Mutating a minibinder against a CarD-like protein

The target is a CarD-like/TRCF RNAP-interacting domain-containing protein from Bacillota, and the starting design is an 88-residue helical minibinder.

Target sequence: MVNYEEKVFHPNLGICDVTGIDKKEKRMVITAADGSTCSIPFESLPRVGVRNLMESDEADLIMKKLFTPKQESSLPASLTLMQIQQSIVDYKLEQQVQLLIGLLYWKYAEGKKGIRYQECLSRIEGVLCEELSFVLDLSKDLLVERLEDCYRSMA

Starting design: MMTEREEKERSFDLSLELIELKFDGIRELRRARGIVTPEDRALARYLYDIGLHSGPGSRLSIEEKEREIEEARRLVAELRREAAERAA

In silico complex, binder last:
Amino acid sequence: MVNYEEKVFHPNLGICDVTGIDKKEKRMVITAADGSTCSIPFESLPRVGVRNLMESDEADLIMKKLFTPKQESSLPASLTLMQIQQSIVDYKLEQQVQLLIGLLYWKYAEGKKGIRYQECLSRIEGVLCEELSFVLDLSKDLLVERLEDCYRSMA
Amino acid sequence: MMTEREEKERSFDLSLELIELKFDGIRELRRARGIVTPEDRALARYLYDIGLHSGPGSRLSIEEKEREIEEARRLVAELRREAAERAA
Repeated sequence: MVNYEEKVFHPNLGICDVTGIDKKEKRMVITAADGSTCSIPFESLPRVGVRNLMESDEADLIMKKLFTPKQESSLPASLTLMQIQQSIVDYKLEQQVQLLIGLLYWKYAEGKKGIRYQECLSRIEGVLCEELSFVLDLSKDLLVERLEDCYRSMA
Repeated sequence: MMTEREEKERSFDLSLELIELKFDGIRELRRARGIVTPEDRALARYLYDIGLHSGPGSRLSIEEKEREIEEARRLVAELRREAAERAA
């Protein structure tokens, strides 16, 4: 049984507050930053991808990995767009971090082009930087800017 | 004085430096001492904690980050010297 905290991550809504627990109907009510609400059955939470936010120590490690780019690709050359799209919705934090690192490397070190790849990068970067900036109490826009600068400098 | 943007940039840069110092300190601790002991684990946990930032419920001010950085720099420099002596 997963023990959810006061704030959770939703893959489409981002960081949400847990604003209601309906034990009778077995539903969780979450409220996104824009004020929209969503009622989700308890049994559906893992499948939807709702999870607790990363721990501060996890966030520190992820920041270190992101800002220490390697001079080599972290992704298999055979990885398809469909597999990338599936990995984005897989909700496994470590895999998503490696995907972000790999897409940044493809963009800046290998000059990979394509609107679909850029859309995937933008999505995963936005999601992870939103969570990181919240956990670490940093500006999301600065985090994205500095991360892009870091990889641009590497190239 | 600093604008709001400049404060956010300063806070970000300090946080990134604290994170880097944390992991440099852990690396130098391992190089300097080589053995994980209860004392070394406490030091590693301390180094790990010096870069803690507010998540839900807490945060560090710029001044607090600056103090943590000064302390972390001294510790990392000490560990670096110790590691260099062990390698000699």

All structures and outcomes here come from computed models of the complex, and none is measured.

The binder lays its first helix across a mostly helical site. Its Phe12 sits among target Met63, Phe67, Leu138, Leu142, Leu143 and Arg146, and its Leu16, Ile19 and Phe23 continue this nonpolar stripe. Binder Arg5, Asp13 and Lys22 form salt bridges with target Glu145, Arg146 and Asp60, respectively. Tyr48 in the binder's second helix meets target Asp57, and its loop residue Arg59 pairs with target Asp137.

Problem 1. Binder Leu16 rests on target Phe67, Ile19 on target Asp60 and Met63, and loop residue Ser54 grazes target Val135 to Asp137. True or false: Leu16Phe, Ile19Met and Ser54Phe would favor binding.

Solution. False; they are predicted to disfavor it strongly. The binder docks differently, with Phe16 against target Phe67, Arg146 and Cys150, Met19 against that cysteine, and Phe54 unengaged. The new side chains may not fit the original arrangement.

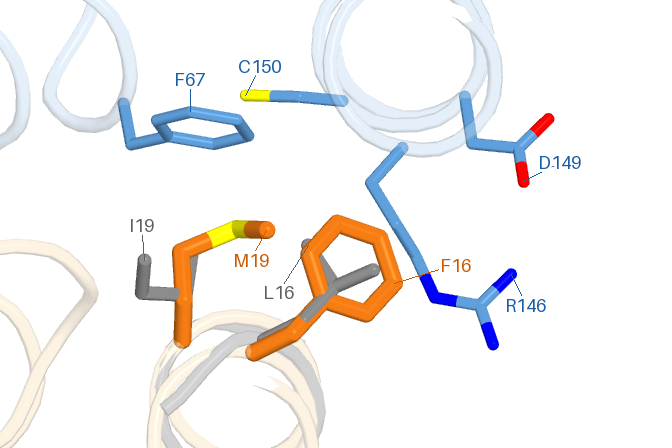
Leu16Phe and Ile19Met (old side chains gray, new orange) with target Phe67, Arg146 and Cys150 (blue), the old binder overlaid on the new pose. Only one of the repeated predictions is pictured each time, with dashes for its possible hydrogen bonds; a bond that most other predictions lack is treated as absent in the text.

Problem 2. Binder Glu20 brushes target Lys64, Ser54 grazes target Val135 to Asp137, and third-helix Glu78 has no lasting contact. Comment on whether Glu20His, Ser54Lys and Glu78Arg favor or disfavor binding.

Solution. They favor predicted binding, giving the new best design so far. His20 lightly touches target Phe67 and Thr68, while Lys54 and Arg78 find no steady partner. These contacts explain little, though a less negative binder may suit the site's acidic residues.

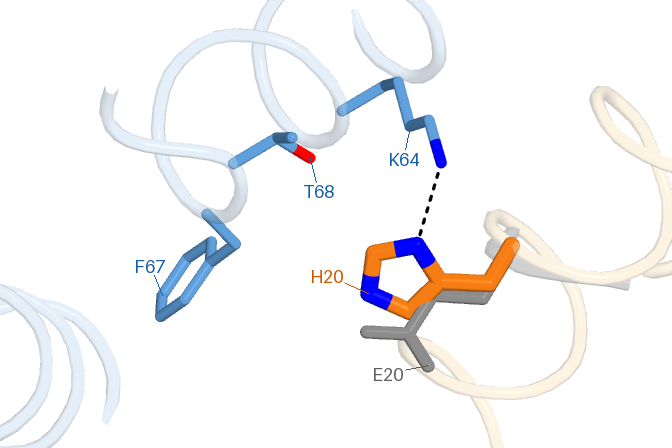
Glu20His with target Lys64, Phe67 and Thr68.

Problem 3. Binder Lys8 skims target Ser139 and Leu142. In the loop, Leu52 rests on target Ser56 and His53 brushes target Val135 and Leu136. Do Lys8Gln, Leu52Tyr and His53Asn leave affinity intact?

Solution. No, predicted affinity drops, and they are discarded. Tyr52 lies against target Leu136, while Gln8 and Asn53 make only glancing contacts. Target Lys64 gains a salt bridge with binder Asp24, but binder Arg27 also comes close and may repel it.

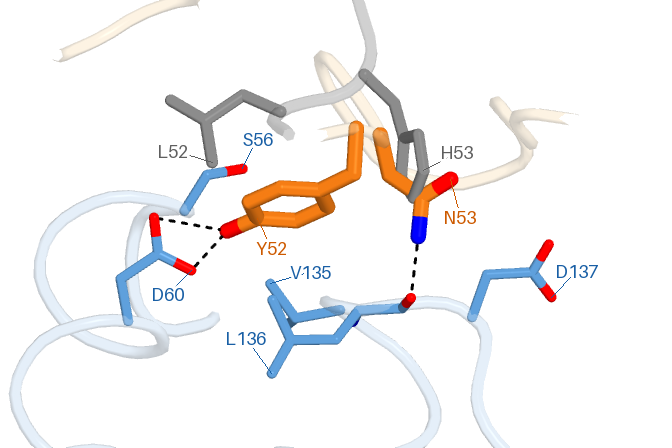
His53Asn and Leu52Tyr with target Ser56, Val135 and Leu136.

Problem 4. Binder Glu9 lies on target Leu142, Phe12 fills the neighboring nonpolar patch, and Asp13 pairs with target Arg146. True or false: relative to the best design so far, Glu9Asp, Phe12Trp and Asp13Glu would favor binding.

Solution. False; modelled binding is far worse. The binder adopts another pose, with Trp12 on target Gln71 and Met154 and neither acid engaged. Tryptophan is plausibly too large for the patch, though this step does not isolate it.

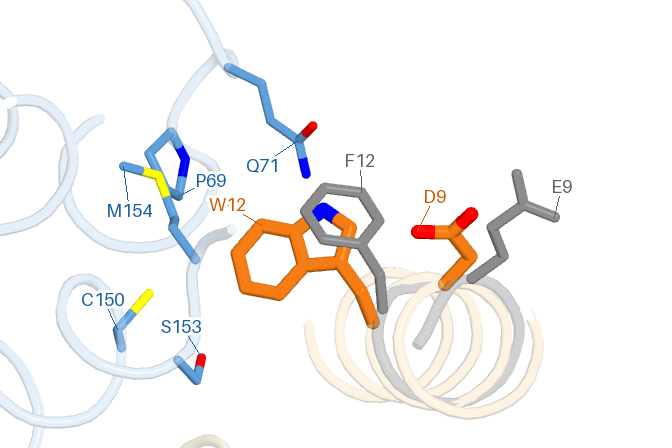
Phe12Trp and Glu9Asp with target Gln71 and Met154, the old binder overlaid on the new pose.

Problem 5. Binder Glu9 contacts target Leu142, while Asp24, farther along the helix, has no steady partner. Comment on whether Glu9Tyr and Asp24Leu favor or disfavor binding.

Solution. They strongly disfavor predicted binding. Tyr9 spreads over target Leu142, Glu145 and Arg146 and hydrogen bonds to that glutamate, while Leu24 stays unengaged. The added contacts do not explain the loss; an exposed leucine or the removal of two acids may be costly.

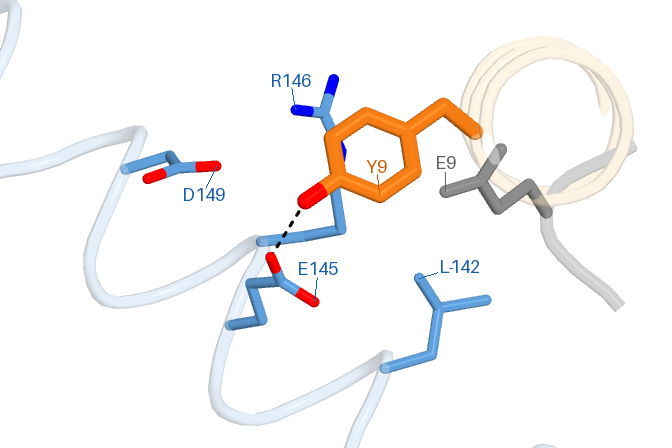
Glu9Tyr with target Leu142, Glu145 and Arg146.

Problem 6. Binder Phe23 covers target Asp60, Leu61 and Lys64, and Arg59 leans on target Asp137. Do Phe23Leu and Arg59Pro leave affinity intact?

Solution. No, computed affinity drops sharply. Leu23 no longer reaches target Asp60, Pro59 only grazes target Asp137, and binder Phe12 loses target Met63 and Phe67. Leucine offers less surface and proline restricts the backbone, so either could loosen the fit.

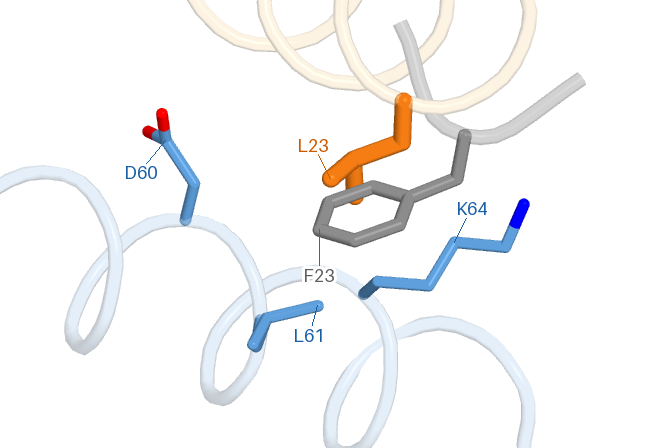
Phe23Leu with target Asp60, Leu61 and Lys64.

Problem 7. On the binder's first helix, Ser11 and Ser15 just reach target Leu138, and Arg27 has no lasting contact. True or false: Ser11Tyr, Ser15Lys and Arg27Asp would favor binding.

Solution. True in the prediction, and all three are carried forward. Tyr11 and Lys15 both press against target Leu138. Binder His20 settles on target Phe67, Leu52 on target Asp57, and Asp24 pairs with target Lys64. Longer side chains probably bury the target's leucine better, and the charge reversal may suit its lysine.

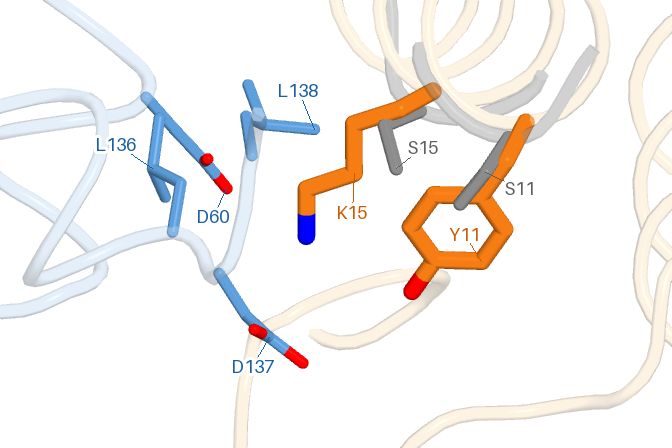
Ser15Lys and Ser11Tyr with target Asp60, Leu136 and Leu138.

Problem 8. Binder Lys15 contacts target Leu138, His20 hydrogen bonds to target Lys64 and rests on target Phe67, and Leu52 meets target Ser56 and Asp57. Comment on whether Lys15Phe, His20Ala and Leu52Ala favor or disfavor binding.

Solution. They disfavor modelled binding. Phe15 reaches target Met63, Leu136 and Leu138, but neither alanine holds a contact, and binder Ile19 loses target Met63. The losses apparently outweigh anything the new ring adds.

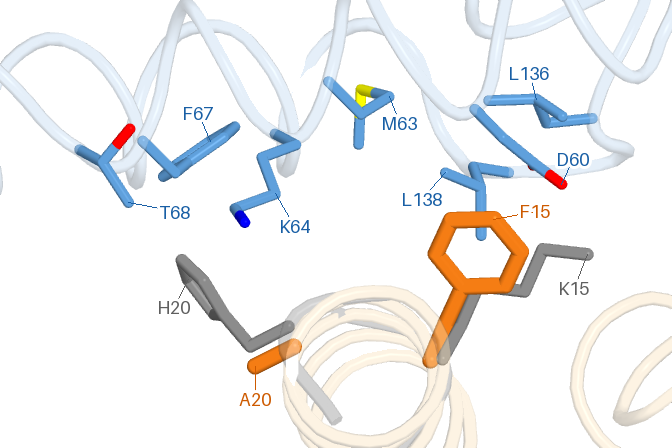
Lys15Phe and His20Ala with target Met63, Lys64, Phe67 and Leu138.

Problem 9. Binder Arg5 pairs with target Glu145, Glu9 lies on target Leu142, and Arg59 holds both the side chain and backbone of target Asp137. Do Arg5Gln, Glu9Asp and Arg59Leu leave affinity intact?

Solution. No, affinity is expected to fall. Asp9 gains a salt bridge with target Arg146, but Gln5 and Leu59 hardly reach the target. Giving up both arginine pairings probably costs more than the new one returns.

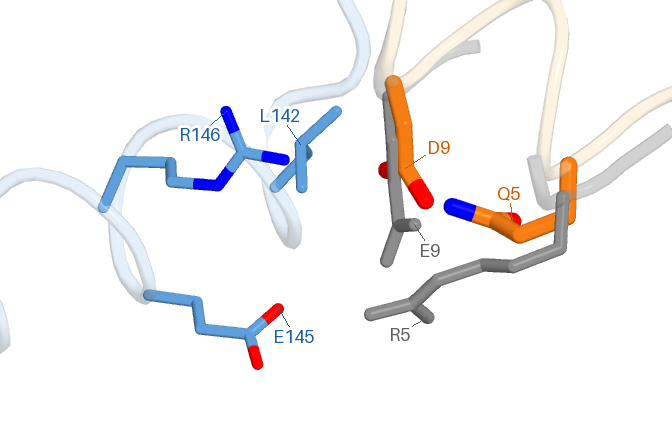
Glu9Asp and Arg5Gln with target Leu142, Glu145 and Arg146.

Problem 10. Binder Tyr11 and Lys15 cover target Leu138, and His20 engages target Lys64 and Phe67. True or false: restoring the starting residues with Tyr11Ser, Lys15Ser and His20Glu would favor binding.

Solution. False; predicted binding weakens. The serines only skim target Leu138, Glu20 has no steady partner, and binder Asp24 loses its bridge to target Lys64. This suggests that at least one replaced residue contributes to the earlier gains.

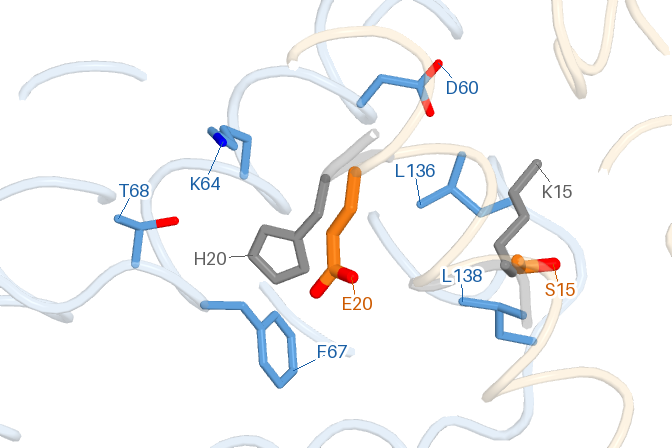
Lys15Ser and His20Glu with target Lys64, Phe67 and Leu138.

Problem 11. Binder His20 engages target Lys64 and Phe67, Phe23 covers target Asp60, Leu61 and Lys64, and His53 makes a backbone hydrogen bond to target Ser56. Comment on whether His20Tyr, Phe23Tyr and His53Thr favor or disfavor binding.

Solution. They disfavor computed binding. Tyr23 and Thr53 preserve the old contacts, and Thr53 adds target Leu136. Tyr20 rests on target Phe67 and bonds to its backbone. Target Lys64, however, loses its polar links to binder positions 20 and 24, a possible reason for the decline.

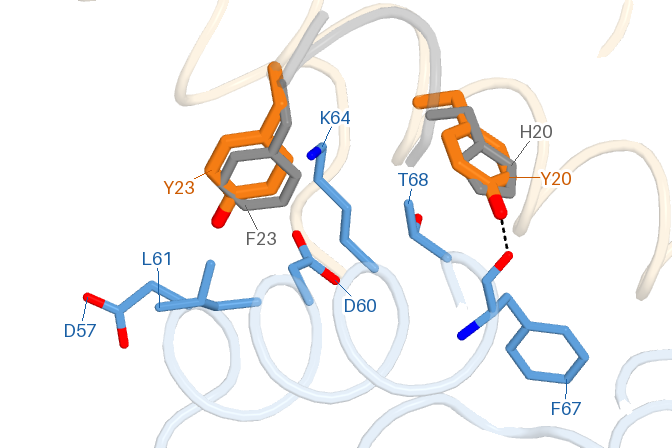
Phe23Tyr and His20Tyr with target Asp60, Leu61, Lys64 and Phe67.

Problem 12. Binder Glu9 touches target Leu142, and Lys22 forms a salt bridge with target Asp60. Do Glu9His and Lys22Trp leave affinity intact?

Solution. No, predicted affinity falls steeply. His9 keeps target Leu142 and hydrogen bonds to target Arg146, but Trp22 finds no partner. The salt bridges of binder Arg5 and Arg59 also disappear, so lost charge pairing is a likely cause.

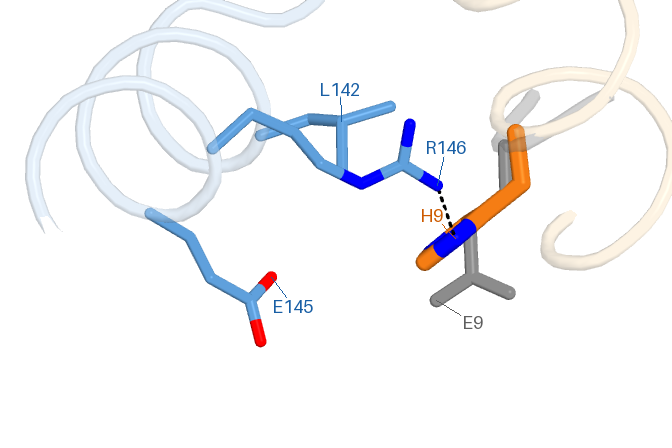
Glu9His with target Leu142, Glu145 and Arg146.

Problem 13. Binder Glu9, Leu16 and Arg59 contact target Leu142, Phe67 and Asp137, respectively. True or false: Glu9Arg, Leu16Thr and Arg59Trp would favor binding.

Solution. False; binding is predicted to be much weaker. Arg9 pairs with target Glu145 but sits near the target's positive Arg146. Thr16 merely brushes target Met63, Trp59 is unengaged, and target Lys64 loses its bonds to binder His20 and Asp24. Repulsion and lost contacts may both contribute.

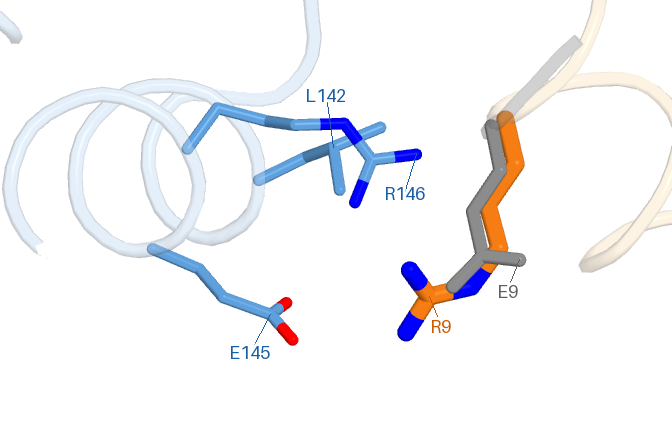
Glu9Arg with target Leu142, Glu145 and Arg146.

Problem 14. Binder Phe12 occupies the patch around target Met63, Leu138, Leu142 and Leu143, and His53 bonds through its backbone to target Ser56. Comment on whether Phe12Asp and His53Tyr favor or disfavor binding.

Solution. They greatly disfavor modelled binding, and the pose shifts. Asp12 retains target Leu138 and Leu142 and bonds to the backbone of target Ser139, while Tyr53 makes only faint contacts. Binder Tyr11 and Leu16 lose their packing. A small charged group is probably a poor substitute for a ring in such nonpolar surroundings.

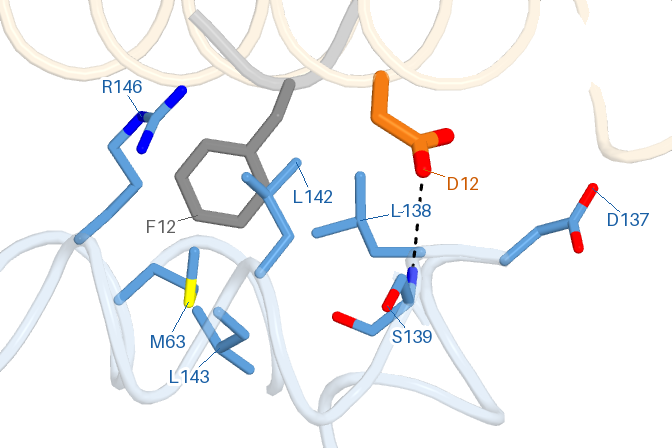
Phe12Asp with target Met63, Leu138, Ser139, Leu142 and Leu143.

Problem 15. Binder Arg5 and Arg59 pair with target Glu145 and Asp137, and His20 engages target Lys64 and Phe67. Do Arg5His, His20Tyr and Arg59Tyr leave affinity intact?

Solution. No, computed affinity drops. His5 is unengaged, Tyr20 lies on target Lys64 and bonds to the backbone of target Phe67, and Tyr59 rests on target Asp137. The rings seemingly cannot replace the lost polar pairings, even though binder Glu9 now bridges to target Arg146.

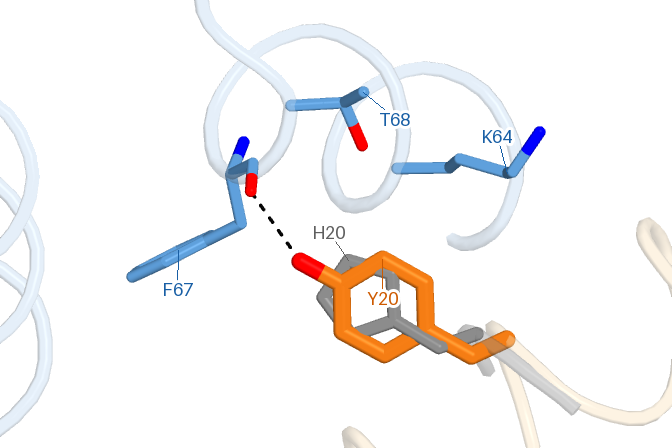
His20Tyr with target Lys64, Phe67 and Thr68.

Problem 16. Binder Lys8 grazes target Leu142, and the binder's loop residue Pro56 has no steady contact. True or false: Lys8Glu and Pro56Lys would favor binding.

Solution. True; predicted binding improves, and this becomes the best design so far. Glu8 only skims target Ser139 and Leu142, and Lys56 stays free. Binder His53 gains packing against target Asp137, while Arg59 loses its salt bridge there and Lys15 leaves target Leu138. These contacts do not clearly explain the gain.

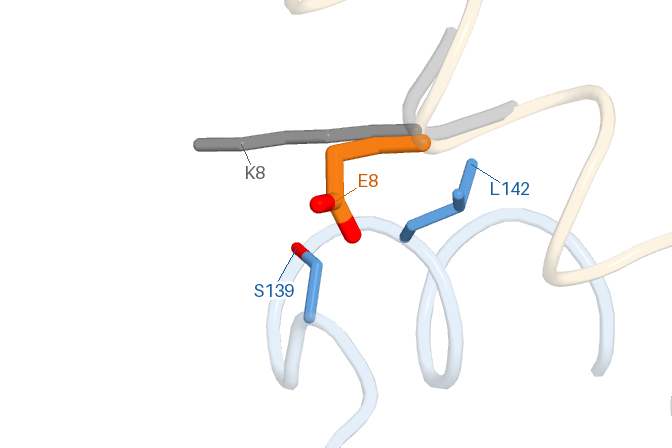
Lys8Glu with target Ser139 and Leu142.

Problem 17. Binder Asp13 pairs with target Arg146, Ile19 nestles against target Asp60, Met63 and Lys64, and His20 engages target Lys64 and Phe67. Comment on whether Asp13Glu, Ile19Met and His20Glu favor or disfavor binding.

Solution. They strongly disfavor predicted binding. Glu13 keeps the salt bridge, but Met19 loses target Lys64, Glu20 only brushes it, and binder Lys15 loses a bridge to target Asp60. A looser fit along this target helix seems the likeliest reason.

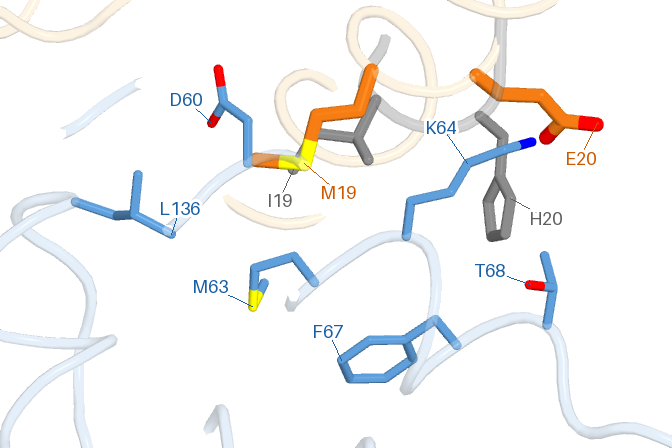
Ile19Met and His20Glu with target Asp60, Met63, Lys64 and Phe67.

The best design overall comes from step 16 and is predicted to bind far better than the start. It carries Lys8Glu, Ser11Tyr, Ser15Lys, Glu20His, Arg27Asp, Ser54Lys, Pro56Lys and Glu78Arg.

Final design: MMTEREEEERYFDLKLELIHLKFDGIDELRRARGIVTPEDRALARYLYDIGLHKGKGSRLSIEEKEREIEEARRLVARLRREAAERAA

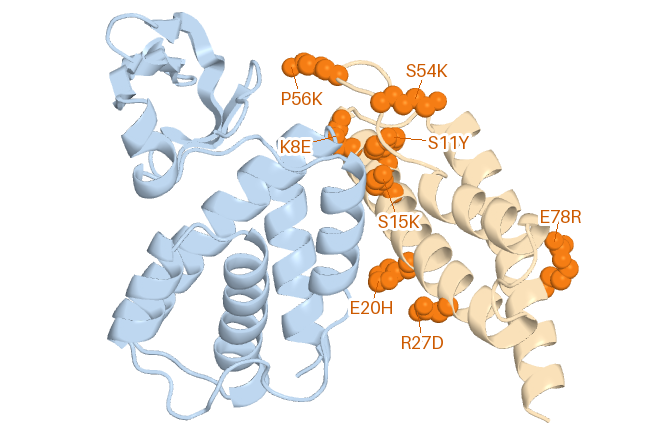
The final complex, with the target pale blue, the binder pale orange and side chains that differ from the start as orange spheres.

The predictions favor a binder that keeps its nonpolar stripe: Phe12 among the target's leucines and Met63, Leu16 on target Phe67, and Ile19 and Phe23 along target Asp60 to Lys64. Beside it, they favor Tyr11 over target Leu138 and His20 between target Lys64 and Phe67. The preferred edges carry complementary charges, with binder Asp13 facing target Arg146, Lys15 and Lys22 facing target Asp60, and Asp24 facing target Lys64. Binder Tyr48 and Leu52 cover target Asp57, while His53 and Arg59 meet target Asp137.

Because the mutations come in groups, warnings about single positions remain inferences. The predictions disfavor combinations that enlarge or charge binder position 12, reshape the rest of the stripe, or replace its Glu9, His20, Lys22 or Arg59. They also discourage trading established salt bridges and hydrogen bonds for extra aromatic contact.